# Binding the exposed strand of a Uma2 family endonuclease

How does a small protein grip a surface where charged and oily groups lie side by side? This site, on a Uma2 family endonuclease from Rhodospirillales, offers a strand edge with backbone groups free to pair, bordered by arginines, glutamates and hydrophobic side chains. Every structure and outcome here is computed, not measured.

Target sequence: MYRSLCEAVEARALPCEVYPDGMTVRIDPSTAFEPDALLRCGEPLDPDAITVEDPLLVVEVVSPSSEGSDTGHKLAGYFRVPSIRHYLIVDPLGRLVIHHQRTEGEEIRTRILTAGTLRLDPPGIEVEIEGFFPKQRREG

Starting minibinder, 84 residues: QNELEFLIRLSEDGNSFIVRLKASDSPSSFHAYPDPDNTDIEITTTSLSDEDKRKITFFFKFLYEDFNPDFDDDKLKVKYVELQ

Modelled complex:
């Protein structure tokens, strides 16, 4: 998924950067999350930055090692950060993507996608859903 | 193209939510509140495909688990009541 996002940003020559694991998004003074990836647009961050205050998109990947052991009110938490317009949850084994999108109103629009093209606007990129999943191999 | 959408409104404290289901141009809607002890969900809407029903079940399992890490997905029951 990281590469697919990077390619989509580069294809549009957008002033945006995709960060893999290791960046912190602060929700409030006592709550912060480390998404598996995030996308941010605007002036470049300090190369030493470990906290992002204005992510546009955050991505969480479901894995067997974290299933049922980690907790948090991430849906509510992430959308308390005003800059976040998109929250993606990727299930690579189940081969689906949950797309939570901020609307102009009080509601979050959620779709569950298994194939096709996902448009993320802003910043105005398109990514293929199948690009988020492991490639299926032909078995001999 | 008809798409299945969930419209989620969160409370300010993040401890509850209301969900509306929107499918194509149908006037379908339903509401659910996050309650670890109330996992019986009734959907009054137009006819839904098996794929749509699978997506709805997955959506609620994820949503309840996000709200309550002790959520037991065997307790989630989704009932469909068709509009006439």
């Amino acid at each position: 998924m990281y590469r697919s996002l990077c390619e989509a940003v580069e294809a549009r020559a957008l002033p945006c950067e995709v960060y893999p694991d290791g960046m912190t998004v602060r929700i409030d003074p006592s709550t912060a999350f480390e998404p598996d990836a995030l996308l941010r647009c605007g002036e470049p961050l300090d190369p030493d930055a470990i906290t992002v205050e204005d992510p546009l998109l955050v991505v969480e990947v479901v894995s067997p090692s974290s299933e049922g052991s980690d907790t948090g009110h991430k849906l509510a938490g992430y959308f308390r950060v005003p800059s976040i317009r998109h929250y993606l949850i990727v299930d690579p084994l189940g081969r689906l993507v949950i797309h939570h999108q901020r609307t102009e109103g009080e509601e979050i629009r959620t779709r569950i996608l298994t194939a096709g093209t996902l448009r993320l606007d802003p910043p105005g990129i398109e990514v293929e859903i199948e690009g988020f999943f492991p490639k299926q191999r032909r078995e001999g | 193209q008809n798409e299945l959408e969930f419209l989620i409104r969160l409370s300010e404290d993040g401890n509850s939510f209301i969900v509306r289901l929107k499918a194509s141009d149908s006037p379908s809607s339903f509401h659910a509140y996050p309650d670890p002890d109330n996992t019986d969900i009734e959907i009054t809407t137009t006819s839904l495909s098996d794929e749509d029903k699978r997506k709805i079940t997955f959506f609620f399992k994820f949503l309840y688990e996000d709200f309550n890490p002790d959520f037991d997905d065997d307790k989630l029951k989704v009932k469909y009541v068709e509009l006439q």

The binder's first strand pairs with the target's I108 and T110, while its helix reaches from I112 across I98 to H73. Each variant changes the binder and is compared with the template, the best design so far.

## The helix face and the paired strand

Is K22L/F59L predicted to bind more strongly than the template? No, about equally. On the helix, F59 meets only the target's T110, whereas leucine also reaches I98 and I112, but the binder's K55 loses a hydrogen bond. Loop position 22 makes no lasting contact. The template stays.

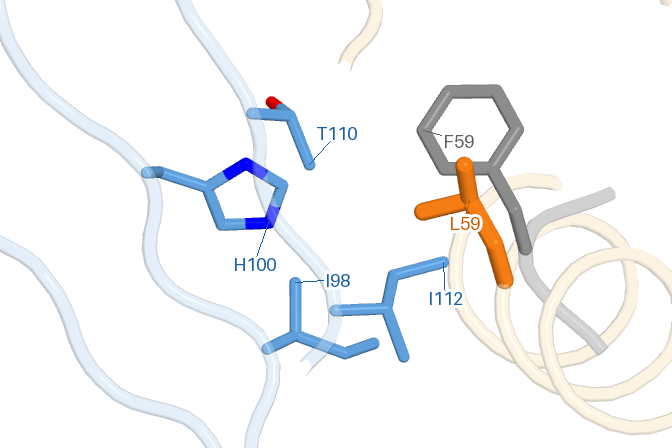
F59L beside target I98, T110 and I112, with the old side chain gray, the new one orange and the target's residues blue. Only one of the repeated predictions is pictured each time, with dashes for its possible hydrogen bonds; the discussion ignores those that don't recur across predictions.

Is the binder improved by L4G/I8R/L63A? It appears not; predicted binding worsens greatly, and the complex cannot be placed reliably. I8 had paired with the backbone of the target's I108, while L4 and helix residue L63 only grazed the target. Flexible glycine could loosen the strand, and arginine may suit its oily surroundings poorly.

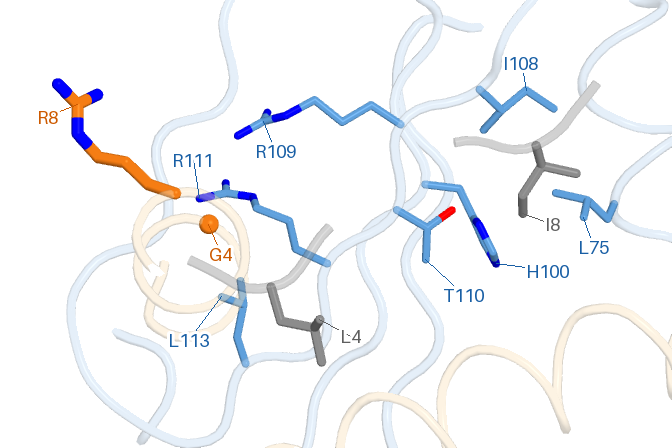
I8R and L4G, overlaid on the template's pose, near target L75, I108, T110 and R111.

Is E3M/S29L expected to keep, gain or lose binding? It is likely to gain. The contacts do not explain why: E3 gives up a salt bridge to the target's R111, and neither new residue holds a steady contact in this model. E3M/S29L becomes the template.

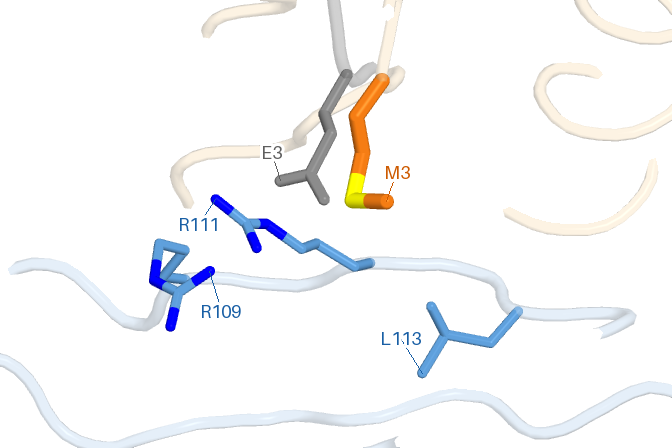
E3M beside target R109, R111 and L113.

Is K22I/K55M/F59L/D73V predicted to strengthen or weaken binding? To strengthen it, and all four substitutions carry forward. K55 had touched the target's I112 and hydrogen-bonded to its backbone; methionine spreads over L96, I112 and T114, plausibly a better match for this largely oily patch. L59 again reaches target I98 and I112, and binder N2 and L4 extend the backbone pairing to T114 and I112. Loop positions 22 and 73 stay off the interface. No substitution can take sole credit.

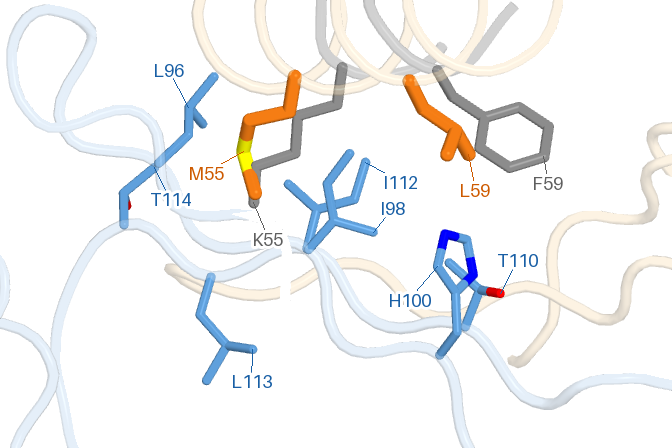
K55M and F59L against target L96, I98, T110, I112 and T114.

## The helix ends and the strand's side chains

True or false: L7F/R54Y/D66H/P69V would favor binding. False; it is predicted to disfavor binding sharply. F7 adds a contact with the target's T103, but both ends of the helix let go. R54 had held target G94 and L96, and P69 had rested against G72 and H73; their replacements do neither. Histidine also loses D66's hydrogen bonds to the target's K74 and L75 backbone, where a carboxylate probably fits better.

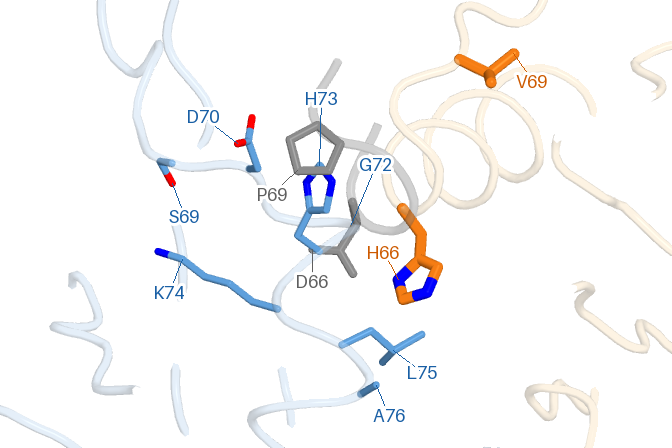
D66H and P69V near target G72, H73, K74 and L75.

Is L21Q/I56V/E65L predicted to bind worse than the template? Yes, worse. On the helix, L65 finds a new contact with the target's G68, and V56 brushes I112 as isoleucine did; Q21 stays off the interface. The cost may lie along the strand, where binder F6 loses side-chain contact with target T110 and L10 leaves A76.

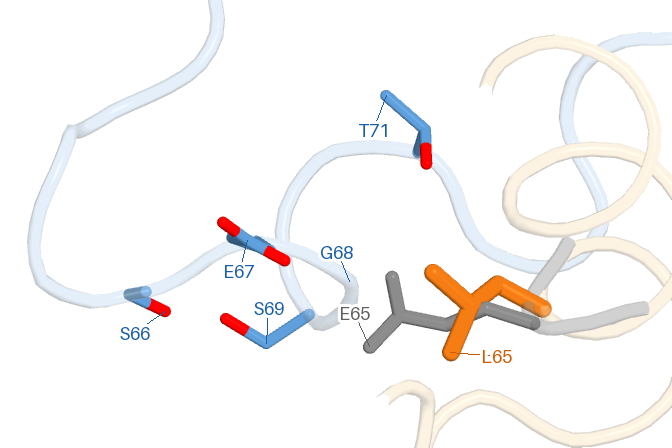
E65L near target E67, G68 and T71.

Is F6V/I8W a stronger binder in the model? No, far weaker. Both strand positions keep their backbone pairing, and tryptophan even adds contacts with the target's L75 and I108 and a hydrogen bond to T110. However, valine no longer reaches target I112, and binder L10 loses A76 and I108. The bulky ring may crowd its neighbors.

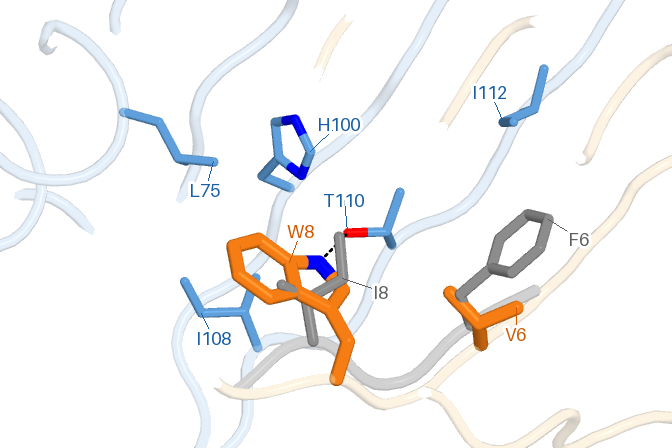
I8W and F6V beside target L75, I108, T110 and I112.

Is the binder improved by L7I/R54E/M55K/L63A? It appears not; predicted binding falls steeply. I7 keeps leucine's contacts, but E54 abandons the target's G94 and L96, and K55 retains only I112 of methionine's partners. A63 loses a faint touch on target L75 and H100. Uncovering the oily L96 is one plausible cost.

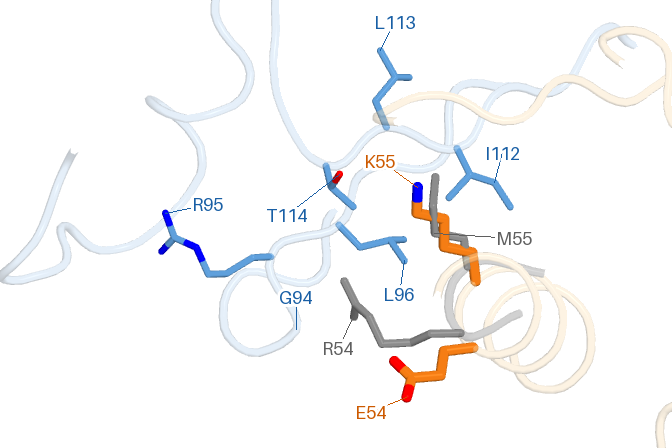
M55K and R54E near target G94, L96, I112 and T114.

Is E5F/R20K expected to keep, gain or lose binding? It is likely to lose. On the strand, E5 forms salt bridges with the target's R109 and R111, whereas phenylalanine merely lies against R109. K20 drops arginine's slight contact with target E107, and binder N2 comes unpaired from T114. Those two arginines seem to prefer an acidic partner.

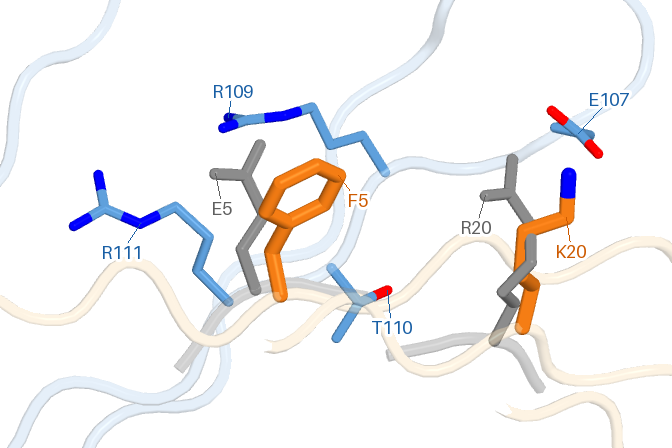
E5F and R20K near target E107, R109 and R111.

Is E51K/E65F predicted to strengthen or weaken binding? To weaken it. At the helix's start, K51 turns a glancing contact with the target's T114 into a hydrogen bond, but binder N2 loses one to that same residue, so this may be only an exchange. F65, like the glutamate before it, finds no steady partner.

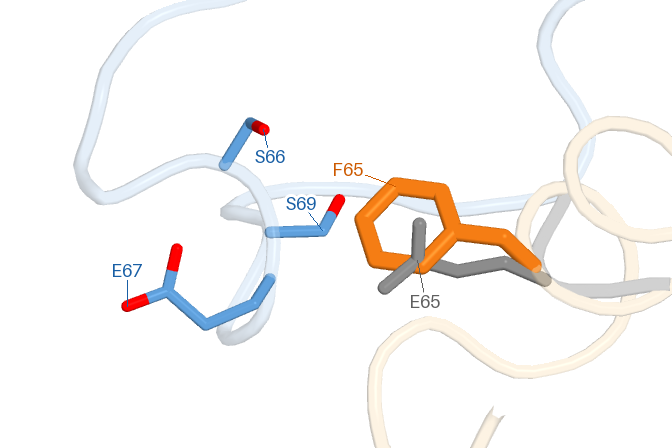
E65F near target S66, E67 and S69.

## The aromatic contacts and the hydrophobic patch

True or false: L4A/R9L/R54K/F62I would favor binding. False; the prediction is weaker binding. From mid-helix, F62 spans the target's Y87, I89, I98 and H100, while isoleucine reaches only I98. A4 loses the backbone pairing with target I112, L9 cannot keep the salt bridge to E106, and K54 releases G94 and L96. Even with its charge preserved, position 54 does not reproduce arginine's contacts.

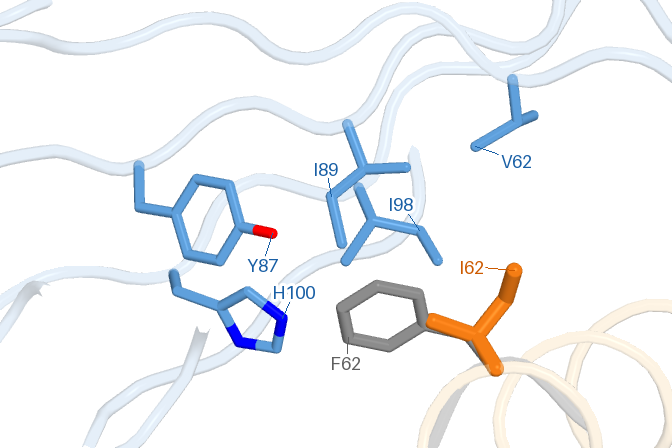
F62I beside target Y87, I89, I98 and H100.

Is M3F/I8F worse at binding in the model? Yes, much worse. In this template M3 lies against the target's R111 and L113, and phenylalanine does likewise. F8 trades isoleucine's contact with target T110 for L75 and I108, while binder R54 and M55 both slip off L96. As with tryptophan, a ring at position 8 may shift how the binder sits.

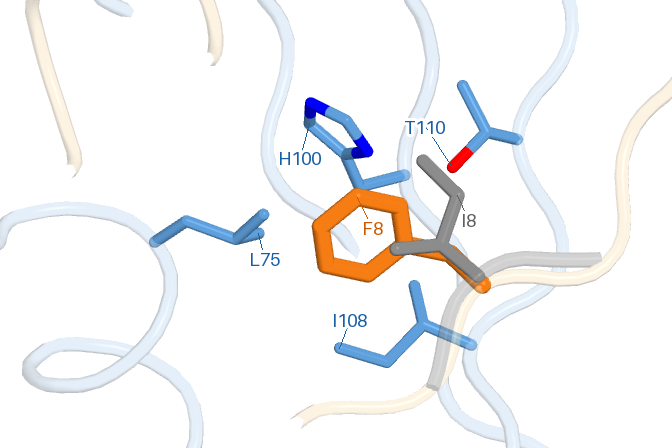
I8F near target L75, H100, I108 and T110.

Is F6H/P69L predicted to be a stronger binder? No, far weaker. Histidine keeps the strand pairing and touches the target's I112, but loses F6's side-chain contact with T110. In the loop after the helix, leucine gives up proline's hold on target G72 and H73, and binder D66 loses a hydrogen bond there. A more polar ring and a less rigid loop could both contribute.

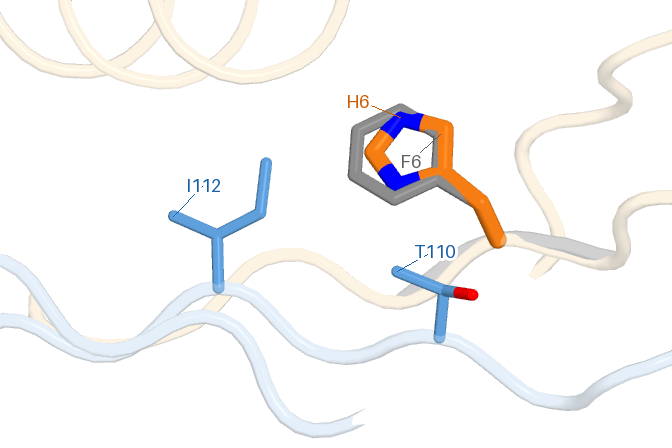
F6H beside target T110 and I112.

Is the binder improved by E5R/E51Q/M55L? It appears not; predicted binding worsens. R5 puts a positive charge by the target's R109 and R111, and both salt bridges disappear. Leucine keeps target I112 and T114 but misses L96, perhaps lacking methionine's reach. Q51 only skims T114, as glutamate did.

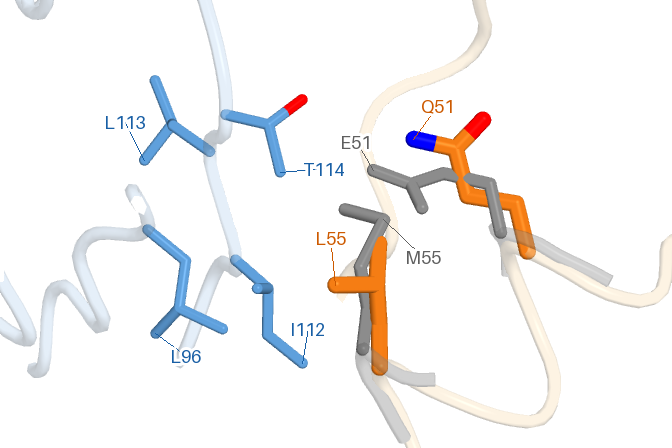
M55L and E51Q near target L96, I112 and T114.

Is R54I/L59F/L63E expected to keep, gain or lose binding? It is likely to lose heavily, and no dependable model of the complex emerges. These helix substitutions remove the arginine that bonds to the target's G94, restore a ring where leucine meets I98, T110 and I112, and introduce a charge near L75. Without a reliable structure, their effects remain speculative.

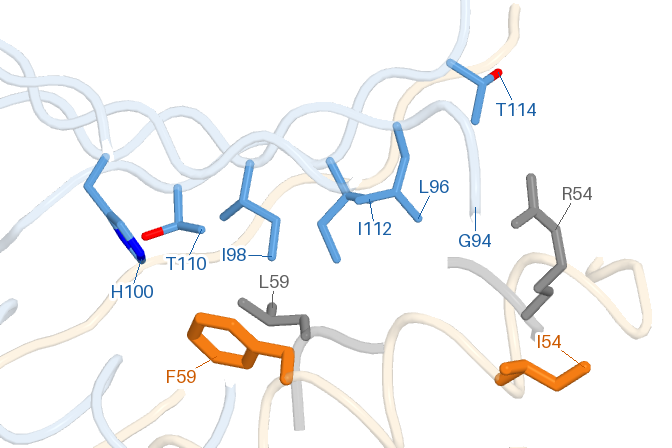
L59F and R54I near target G94, L96, I98 and I112.

## The rim and the contacts around it

Is L7A/T46P/F67L predicted to strengthen or weaken binding? To strengthen it, making this the template. Alanine largely gives up L7's contacts with the target's E107 and R109, loop residue P46 is off the interface, and L67 grazes H73 as phenylalanine did. Binder F17 gains target L75, while L10 loses A76 and I108. These shifts offer no clear explanation.

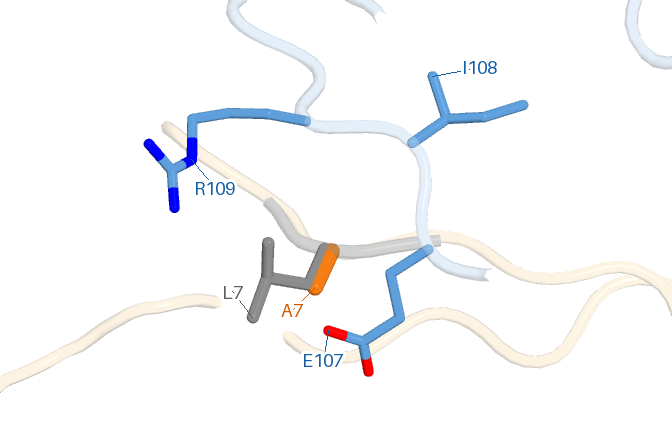
L7A beside target E107, I108 and R109.

True or false: I8V/L21Q/F62Q would favor binding. False; predicted binding is about unchanged, so the template stays. Valine preserves isoleucine's contacts with the target's I108 and T110, and Q21 again makes none. Q62 keeps target I89 and I98 but loses Y87 and H100, while binder L59 picks up I98 and T110, perhaps compensating. A ring at position 62 therefore seems dispensable here.

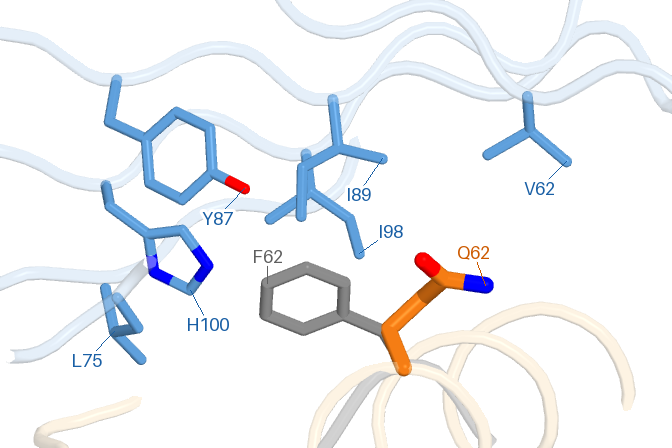
F62Q near target Y87, I89, I98 and H100.

Is F58S/D66S/L67N predicted to bind worse than the template? Yes, worse. F58 covers the target's D91, L96 and I98, but serine touches only L96, and binder R54 and M55 lose that leucine. S66 keeps the hydrogen bonds to target K74 and L75 but releases H73, which N67 now engages. Thinner coverage of the hydrophobic patch is a plausible cause.

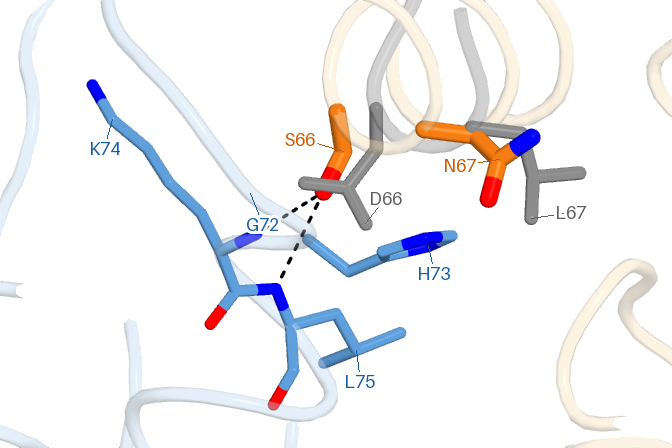
D66S and L67N beside target H73, K74 and L75.

## What the site asks of a binder

The best design is the template left by L7A/T46P/F67L, which also carries E3M/S29L and K22I/K55M/F59L/D73V. It is predicted to bind far better than the starting design, with a confidently modeled interface.

Final sequence: QNMLEFAIRLSEDGNSFIVRLIASDSPSLFHAYPDPDNTDIEITTPSLSDEDKRMITFLFKFLYEDLNPDFDVDKLKVKYVELQ

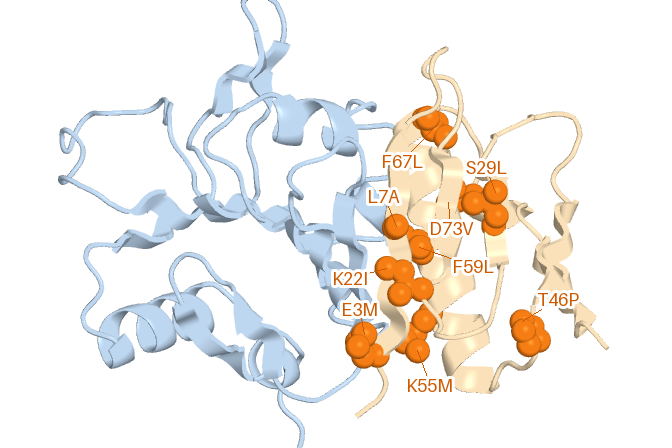
The final complex, with the target pale blue, the binder pale orange and side chains that differ from the start as orange spheres.

What do the predictions favor? Since substitutions were always combined, these preferences are inferences. One anchor is a strand whose positions 2, 4, 6 and 8 pair with the target's T114, I112, T110 and I108. It does best with an acid at 5 facing the target's arginines, phenylalanine at 6, and a compact branched side chain, isoleucine or valine, at 8.

The other anchor is a helix covering the target's L96, I98 and I112 with M55, F58 and L59. Binder F62 extends that cover, although glutamine is tolerated in one combination. At one end, R54 bonds to the target's G94 backbone; at the other, D66 and P69 hold the stretch from G72 to L75.

The predictions argue against rings or arginine at binder position 8, losing the acid at 5, shrinking F58, or replacing R54, L63 or P69. Extra contacts alone are a poor guide, since several variants that add them are predicted to bind worse.